Target, a DUF1064 domain-containing protein: MNKLESEYAQRLEALKACGEIIWWSFESVKLRLADNTFYTPDFFVQRVDGSFEVHETKGFMRDDANVKLKVANEFFPWTFYLVRKEVGGFGWDIRKIGNKDF

Starting nanobody binder, numbered sequentially along its chain: EVQLVESGGGLVQAGGSLRLSCAASGFILRILSMTWYRQAPGKEREWVAAIEDDGRTNYADSVKGRFTISRDNSKNTVYLQMNSLKPEDTAVYYCNVLAEIAPNVYEQYWGQGTQVTVSS

Here is the predicted structure of the unmutated complex.
């Protein structure tokens, strides 16, 4: 877990403590897309309403990882976010994937 | 191969009730979450209700108090009891199952959908 991922995990812990999410996992969950094909999210999150989300921290993505992310985003009924630190601020820039992010 | 079979849809008058069921068959280590979605023509798919493996339930505000989700883990089946139905509940209802198929490996499954039509 790099510094950015570690800081984002702290935000997720705060959301869990205040009751917005039930749990989260970092790079531990494999989601099957097809035979012998798996996507491992940076962060897999369950909200208190039972819905799932994927949070991908901003960073370098290999072409094959980008393909799996696109397939997963269409395949699952969940919301996929790109996450980065807000420029000049103390917050997070969180954007829903699928609006020309690829 | 895991398969989901939905049943219980149909035509009902406003104020009436329906009970949907969705049964999962095939090899599953456990079902983590079972969720009902619905989609009316020309609209985006809407989350309706979910039940977790520990029995926790959650509902969309539009159905809270009228719909009840339950599960029978011995049959890998989820139910949606829909009471006090309104014309705006008219949609195709889909069940979605997130299942652990191997340690830390999950797969989603969708049912075929069942039509619910509520006439005024």

Every statement about binding derives from a prediction of the interface, so structures and outcomes alike are computed rather than measured.

## Mutant 1: E107Q and Q108F

In the starting binder, the first parent, CDR3 residue Glu107 forms a salt bridge with target Arg32. Binder Gln108 lies against target Phe75 and Phe76 and hydrogen-bonds to the Phe75 backbone. With E107Q and Q108F, predicted affinity falls.

The pose shifts: Gln107 only grazes the target, Phe108 moves to target Val29, Phe44, Phe52 and Trp78, and binder Asn104 loses its backbone hydrogen bond with target Lys30. The new hydrophobic packing probably does not repay the lost polar bonds.

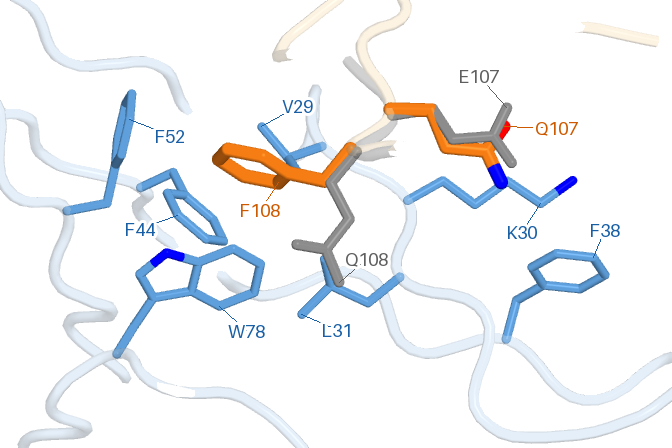
E107Q and Q108F near target Lys30, Phe44, Phe52 and Trp78, with the parent laid onto the new pose, old side chains gray, new ones orange and target residues blue. Dashes in these pictures mark polar contacts in a single prediction; the text follows the consensus of the predictions, so the two can differ.

## Mutant 2: L32E and I101L

Binder Leu32 in CDR1 rests on target Phe52, while Ile101 in CDR3 only brushes target Arg32. Binding of the L32E/I101L mutant is predicted to be far weaker than the parent's.

No reliable pose emerges. A plausible cause is the cost of burying a carboxylate beside an aromatic ring, although I101L may contribute.

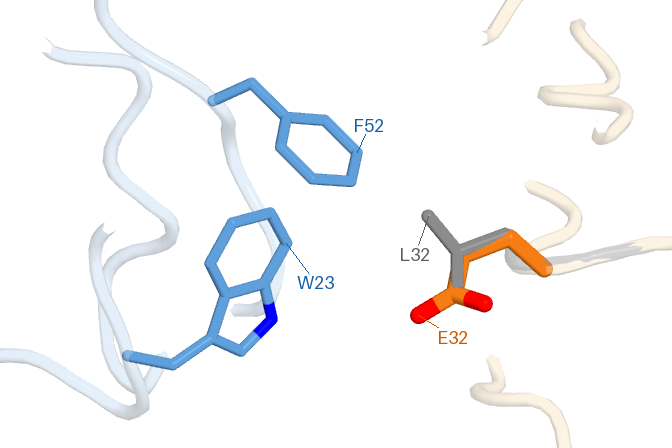
L32E laid onto the parent's pose, beside target Trp23 and Phe52.

## Mutant 3: E52Q and Y106L

Binder Glu52 in CDR2 hydrogen-bonds to target Gln46. Tyr106 in CDR3 touches target Val29 and pairs its backbone with those of target Lys30 and Arg32. The modelled complex bearing E52Q and Y106L is likely tighter, and this mutant becomes the parent.

These contacts all persist, and Leu106 also reaches target Leu31 and Phe44. Leucine may fit this hydrophobic surface better than the larger tyrosine, while glutamine keeps the hydrogen bond without a charge to desolvate. The two effects cannot be separated.

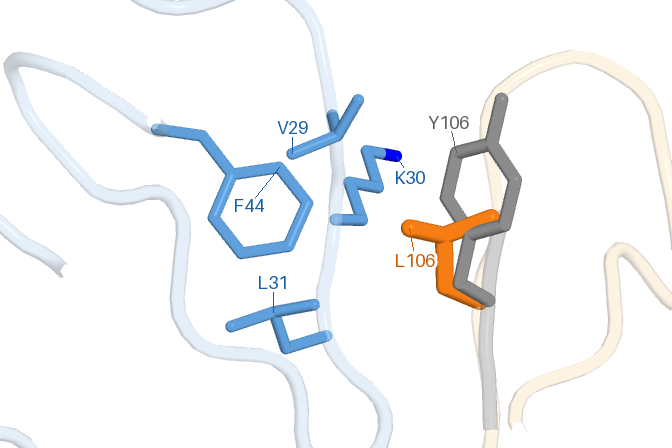
Y106L with target Val29, Lys30, Leu31 and Phe44.

## Mutant 4: L98Y and L106I

In the binder's CDR3, Leu98 contacts target Phe52 and Trp78, and Leu106 contacts target Val29, Leu31 and Phe44. Together, L98Y and L106I are predicted to be strongly affinity-reducing.

The binder cannot be placed with confidence. Tyrosine's bulk or isoleucine's branching next to the backbone may disturb a close hydrophobic fit.

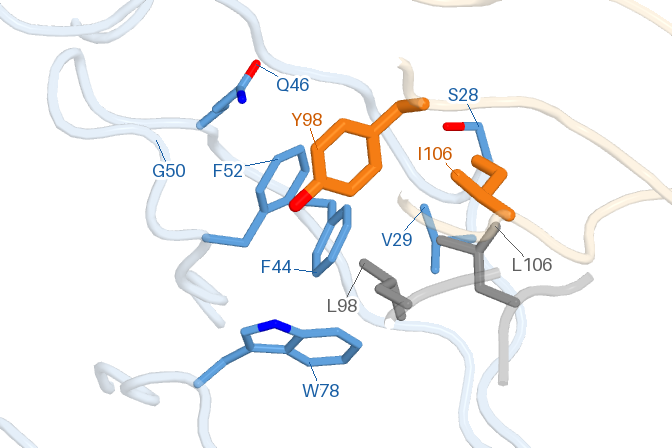
L98Y and L106I with target Val29, Phe44, Phe52 and Trp78.

## Mutant 5: L106Y and Q108L

Binder Leu106 lies on target Val29, Leu31 and Phe44, and binder Gln108 bonds to the backbone of target Phe75. The reversion L106Y, combined with Q108L, is expected to give a far worse binder.

In a shifted pose, Tyr106 pairs with the target backbone at Ser28 and Lys30 instead of Lys30 and Arg32. Leu108 moves to target Leu31, Phe44, Phe52 and Trp78. As in mutant 1, a hydrophobic residue at binder position 108 appears to draw CDR3 out of place.

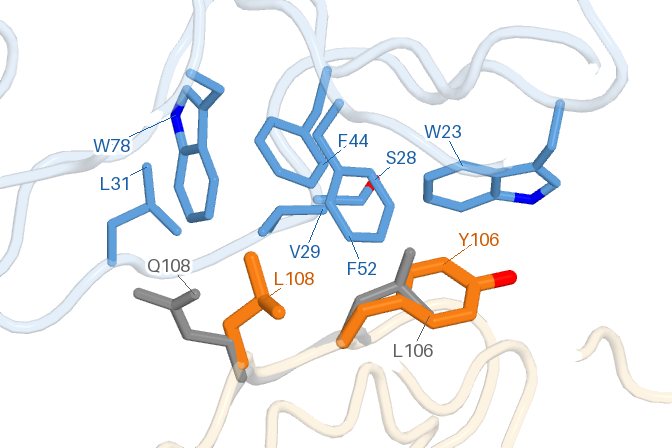
L106Y and Q108L near target Trp23, Ser28, Phe44 and Trp78, with the parent laid onto the new pose.

## Mutant 6: N58D and E107W

Binder Asn58 in CDR2 sits against target Asp49, and binder Glu107 pairs its charge with target Arg32. The prediction places N58D with E107W far below the parent.

There is no dependable pose to inspect. Both replacements plausibly harm the electrostatics, since one sets like charges side by side and the other removes the salt bridge.

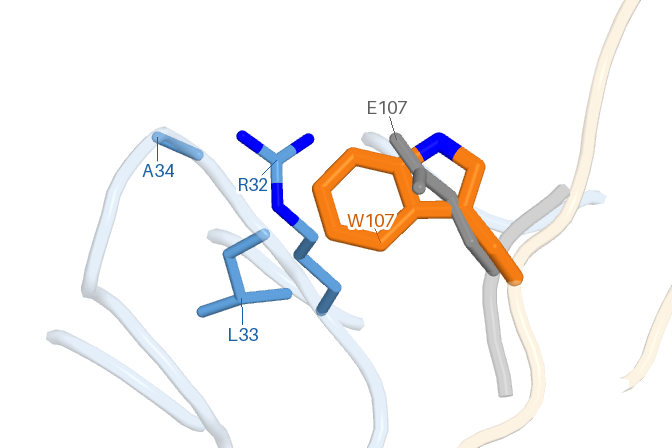
E107W laid onto the parent's pose, beside target Arg32, Leu33 and Ala34.

## Mutant 7: R56V and I101Y

Binder Arg56 in CDR2 leans on target Ile22, and binder Ile101 makes marginal contact with target Arg32. When R56V and I101Y are introduced, predicted affinity holds about steady, and the parent is retained.

Val56 has no persistent contact, Tyr101 settles against target Arg32, and binder framework Arg45 meets target Pro77. Gains may offset the loss, or neither position may matter much.

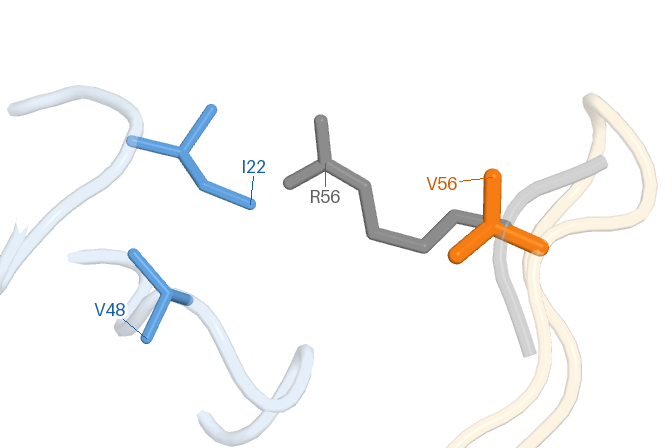
R56V with target Ile22 and Val48.

## Mutant 8: R56Y and V105L

Binder Arg56 contacts target Ile22, and Val105 in CDR3 contacts target Phe38. Computed binding of the R56Y/V105L mutant is weaker than that of the parent.

The binder adopts a different pose, in which Tyr56 hydrogen-bonds to target Lys16 and rests on target Trp23, while Leu105 has no lasting partner. The aromatic ring may favor an orientation that gives up the parent's packing at position 105.

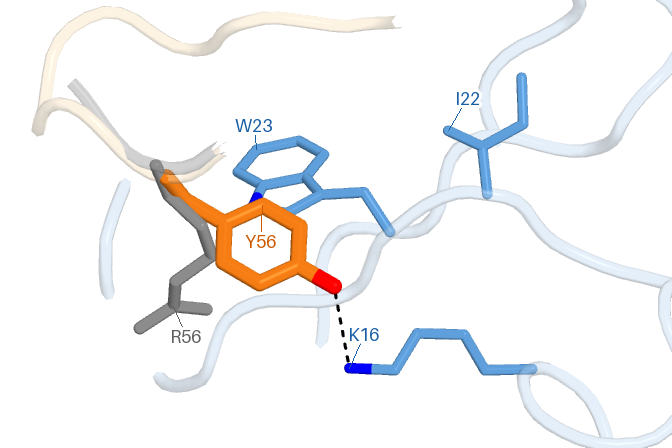
R56Y near target Lys16, Ile22 and Trp23, with the parent laid onto the new pose.

## Mutant 9: Q52N and L106V

Binder Gln52 bonds to target Gln46, and binder Leu106 covers target Val29, Leu31 and Phe44. With Q52N and L106V, the complex is predicted to be far looser.

The pose changes, leaving Asn52 just within reach of target Trp23 and Val106 on target Trp78, without its backbone pairing. Each side chain is one carbon shorter and may reach its former partners less well.

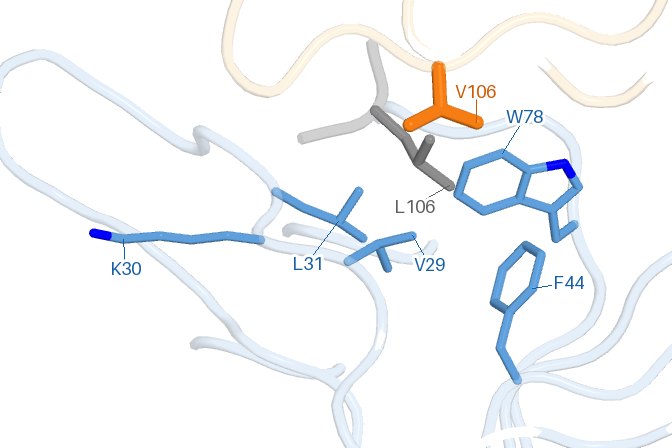
L106V with target Val29, Leu31, Phe44 and Trp78.

## Mutant 10: R56F and N104H

Binder Arg56 touches target Ile22, and Asn104 in CDR3 shares a backbone hydrogen bond with target Lys30. R56F with N104H is predicted to be roughly affinity-neutral, so the parent stays.

In a different pose, Phe56 meets target Lys16 and Trp23, as Tyr56 does in mutant 8. His104 nestles among target Lys30, Leu31, Arg32 and Phe38 and bonds to the backbone there. This arrangement seems to exchange one set of contacts for another of similar worth.

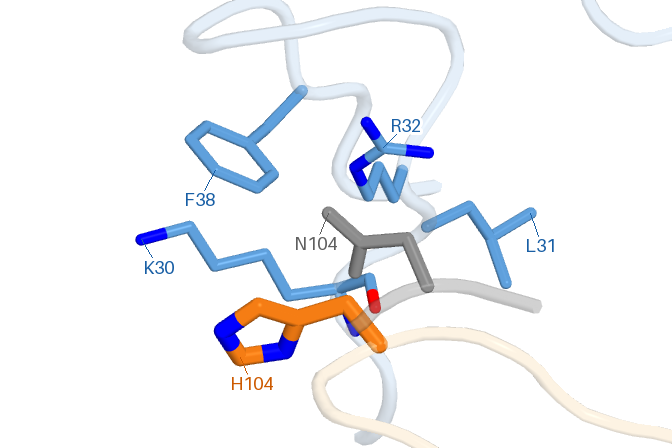
N104H near target Lys30, Leu31, Arg32 and Phe38, with the parent laid onto the new pose.

## Mutant 11: L32W and I101M

In the current parent, Leu32 has no consistent target contact, and Ile101 only skims target Arg32. L32W with I101M is expected to give a better binder, and both replacements are carried forward into a new parent.

Trp32 spans target Trp23, Val29, Phe44 and Phe52, whereas Met101 finds no stable partner. The large indole probably covers an aromatic patch that leucine cannot fill, although no mutant tests it alone.

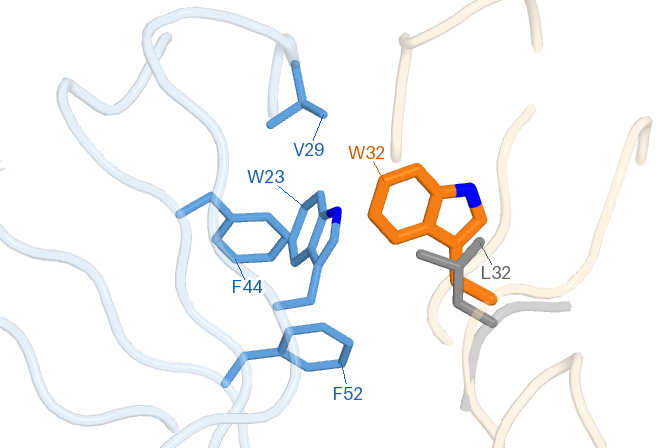
L32W with target Trp23, Val29, Phe44 and Phe52.

## Mutant 12: S33A and N104L

Binder Ser33 in CDR1 abuts target Phe52, and binder Asn104 pairs with the backbone of target Lys30. The prediction puts S33A with N104L about level with the parent, which is kept.

Both contacts survive. Leu104 adds packing against target Ser28 and Val29, and binder Val105 against target Lys30, without evident benefit. Neither original polar side chain appears essential.

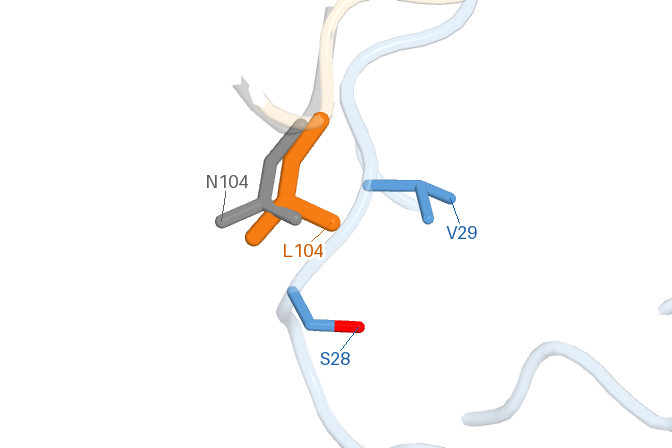
N104L with target Ser28 and Val29.

## Mutant 13: N58Q and L106V

In this parent, Asn58 bonds to the backbone of target Val48 and touches target Asp49, while Leu106 rests on target Val29 and Leu31. With N58Q and L106V, predicted affinity falls sharply.

Val106 keeps the same partners, but the pose shifts. Gln58 lies against target Ile22, Asp49 and Gly50 without the hydrogen bond, and binder Trp32 leaves target Phe52. The longer amide, the shorter valine or both may misalign the interface.

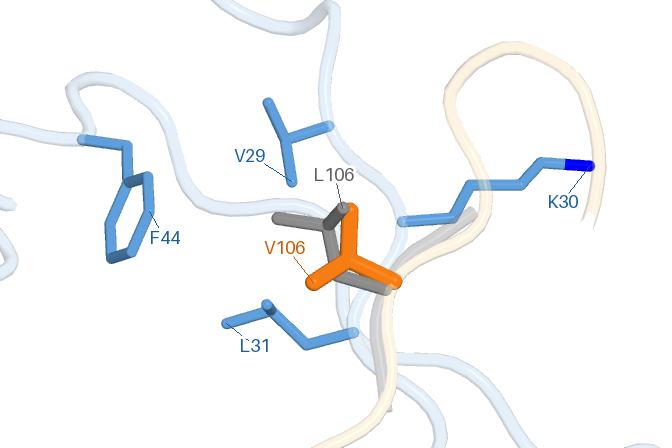
L106V with target Val29, Lys30, Leu31 and Phe44.

## Mutant 14: L106F and E107Y

Binder Leu106 contacts target Val29 and Leu31, and binder Glu107 makes the salt bridge to target Arg32. Modelled binding of the L106F/E107Y mutant is far weaker than the parent's.

Phe106 retains the backbone pairing but loses target Leu31, and binder Trp32 loses target Phe44. Tyr107 still touches target Arg32 but cannot complement its charge. Poorer packing and the missing salt bridge may both contribute.

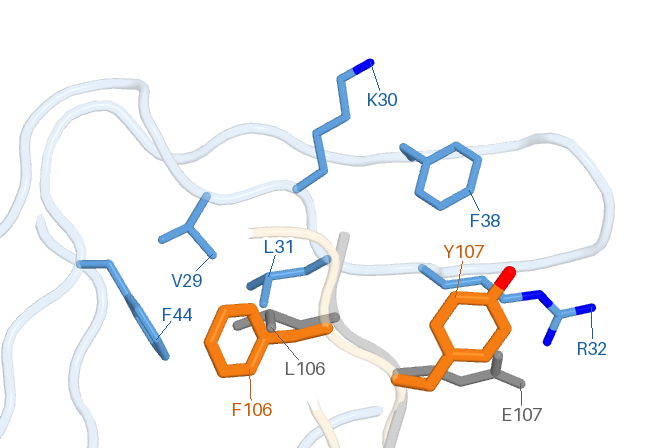
L106F and E107Y with target Val29, Leu31, Arg32 and Phe44.

## Mutant 15: N58I and L106R

Binder Asn58 engages target Val48 and Asp49, and binder Leu106 sits on target Val29 and Leu31. The complex bearing N58I and L106R is expected to be far looser.

The prediction settles on no trustworthy pose. Isoleucine cannot form a side-chain hydrogen bond, and arginine would bring charge onto a hydrophobic surface, so either could be responsible.

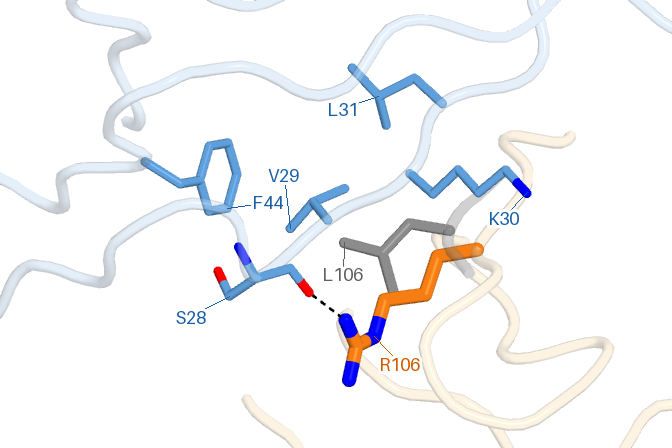
L106R with target Ser28, Val29, Leu31 and Phe44.

## Mutant 16: Q52P and L106P

Binder Gln52 bonds to target Gln46, and the backbone of binder Leu106 pairs with target Lys30 and Arg32. Q52P with L106P is predicted to be strongly affinity-reducing.

The binder sits differently, with Pro52 on target Ser28 and Pro106 on target Phe52 and Trp78. Proline has neither a backbone NH nor a polar side chain, which probably explains the loss of the hydrogen bonds at both positions.

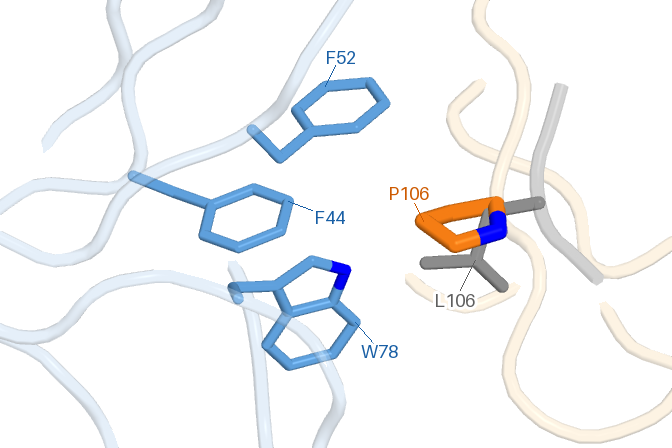
L106P near target Phe44, Phe52 and Trp78, with the parent laid onto the new pose.

## Final design and target preferences

The best design overall is mutant 11: EVQLVESGGGLVQAGGSLRLSCAASGFILRIWSMTWYRQAPGKEREWVAAIQDDGRTNYADSVKGRFTISRDNSKNTVYLQMNSLKPEDTAVYYCNVLAEMAPNVLEQYWGQGTQVTVSS

It carries L32W, E52Q, I101M and Y106L and is predicted to bind far better than the starting nanobody. Its interface is modelled with moderate confidence.

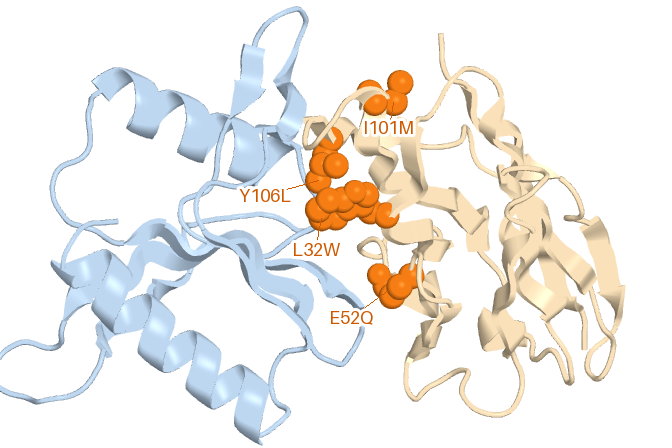
The whole final complex, with the target pale blue, the binder pale orange and the side chains that differ from the start as orange spheres.

Because every mutant carries two replacements, preferences at single positions are inferences. The predictions favor a large aromatic residue at binder position 32, covering target Trp23, Val29, Phe44 and Phe52. They also favor leucine at binder position 98, on target Phe52 and Trp78, and at 106, on target Val29 and Leu31. Binder framework residues Tyr37 and Trp110 rest on target Pro77 but remain untested.

Around this core, the favored binder pairs its backbone at positions 104 and 106 with the target strand bearing Lys30 and Arg32, and offers Glu107 to that arginine. Its amides Gln52, Asn58 and Gln108 bond to target Gln46, the Val48 backbone and the Phe75 backbone, respectively. Binder positions 33, 56, 101 and 104 appear more tolerant, although aromatic residues at 56 accompany a different pose.

On the binder, the predictions argue against a negative charge at 32, extra bulk at 98, shortening Gln52 or replacing it with proline, replacing Asn58 or Glu107, and hydrophobic residues at 108. At 106, they favor leucine over every aromatic, β-branched, charged or proline alternative tried.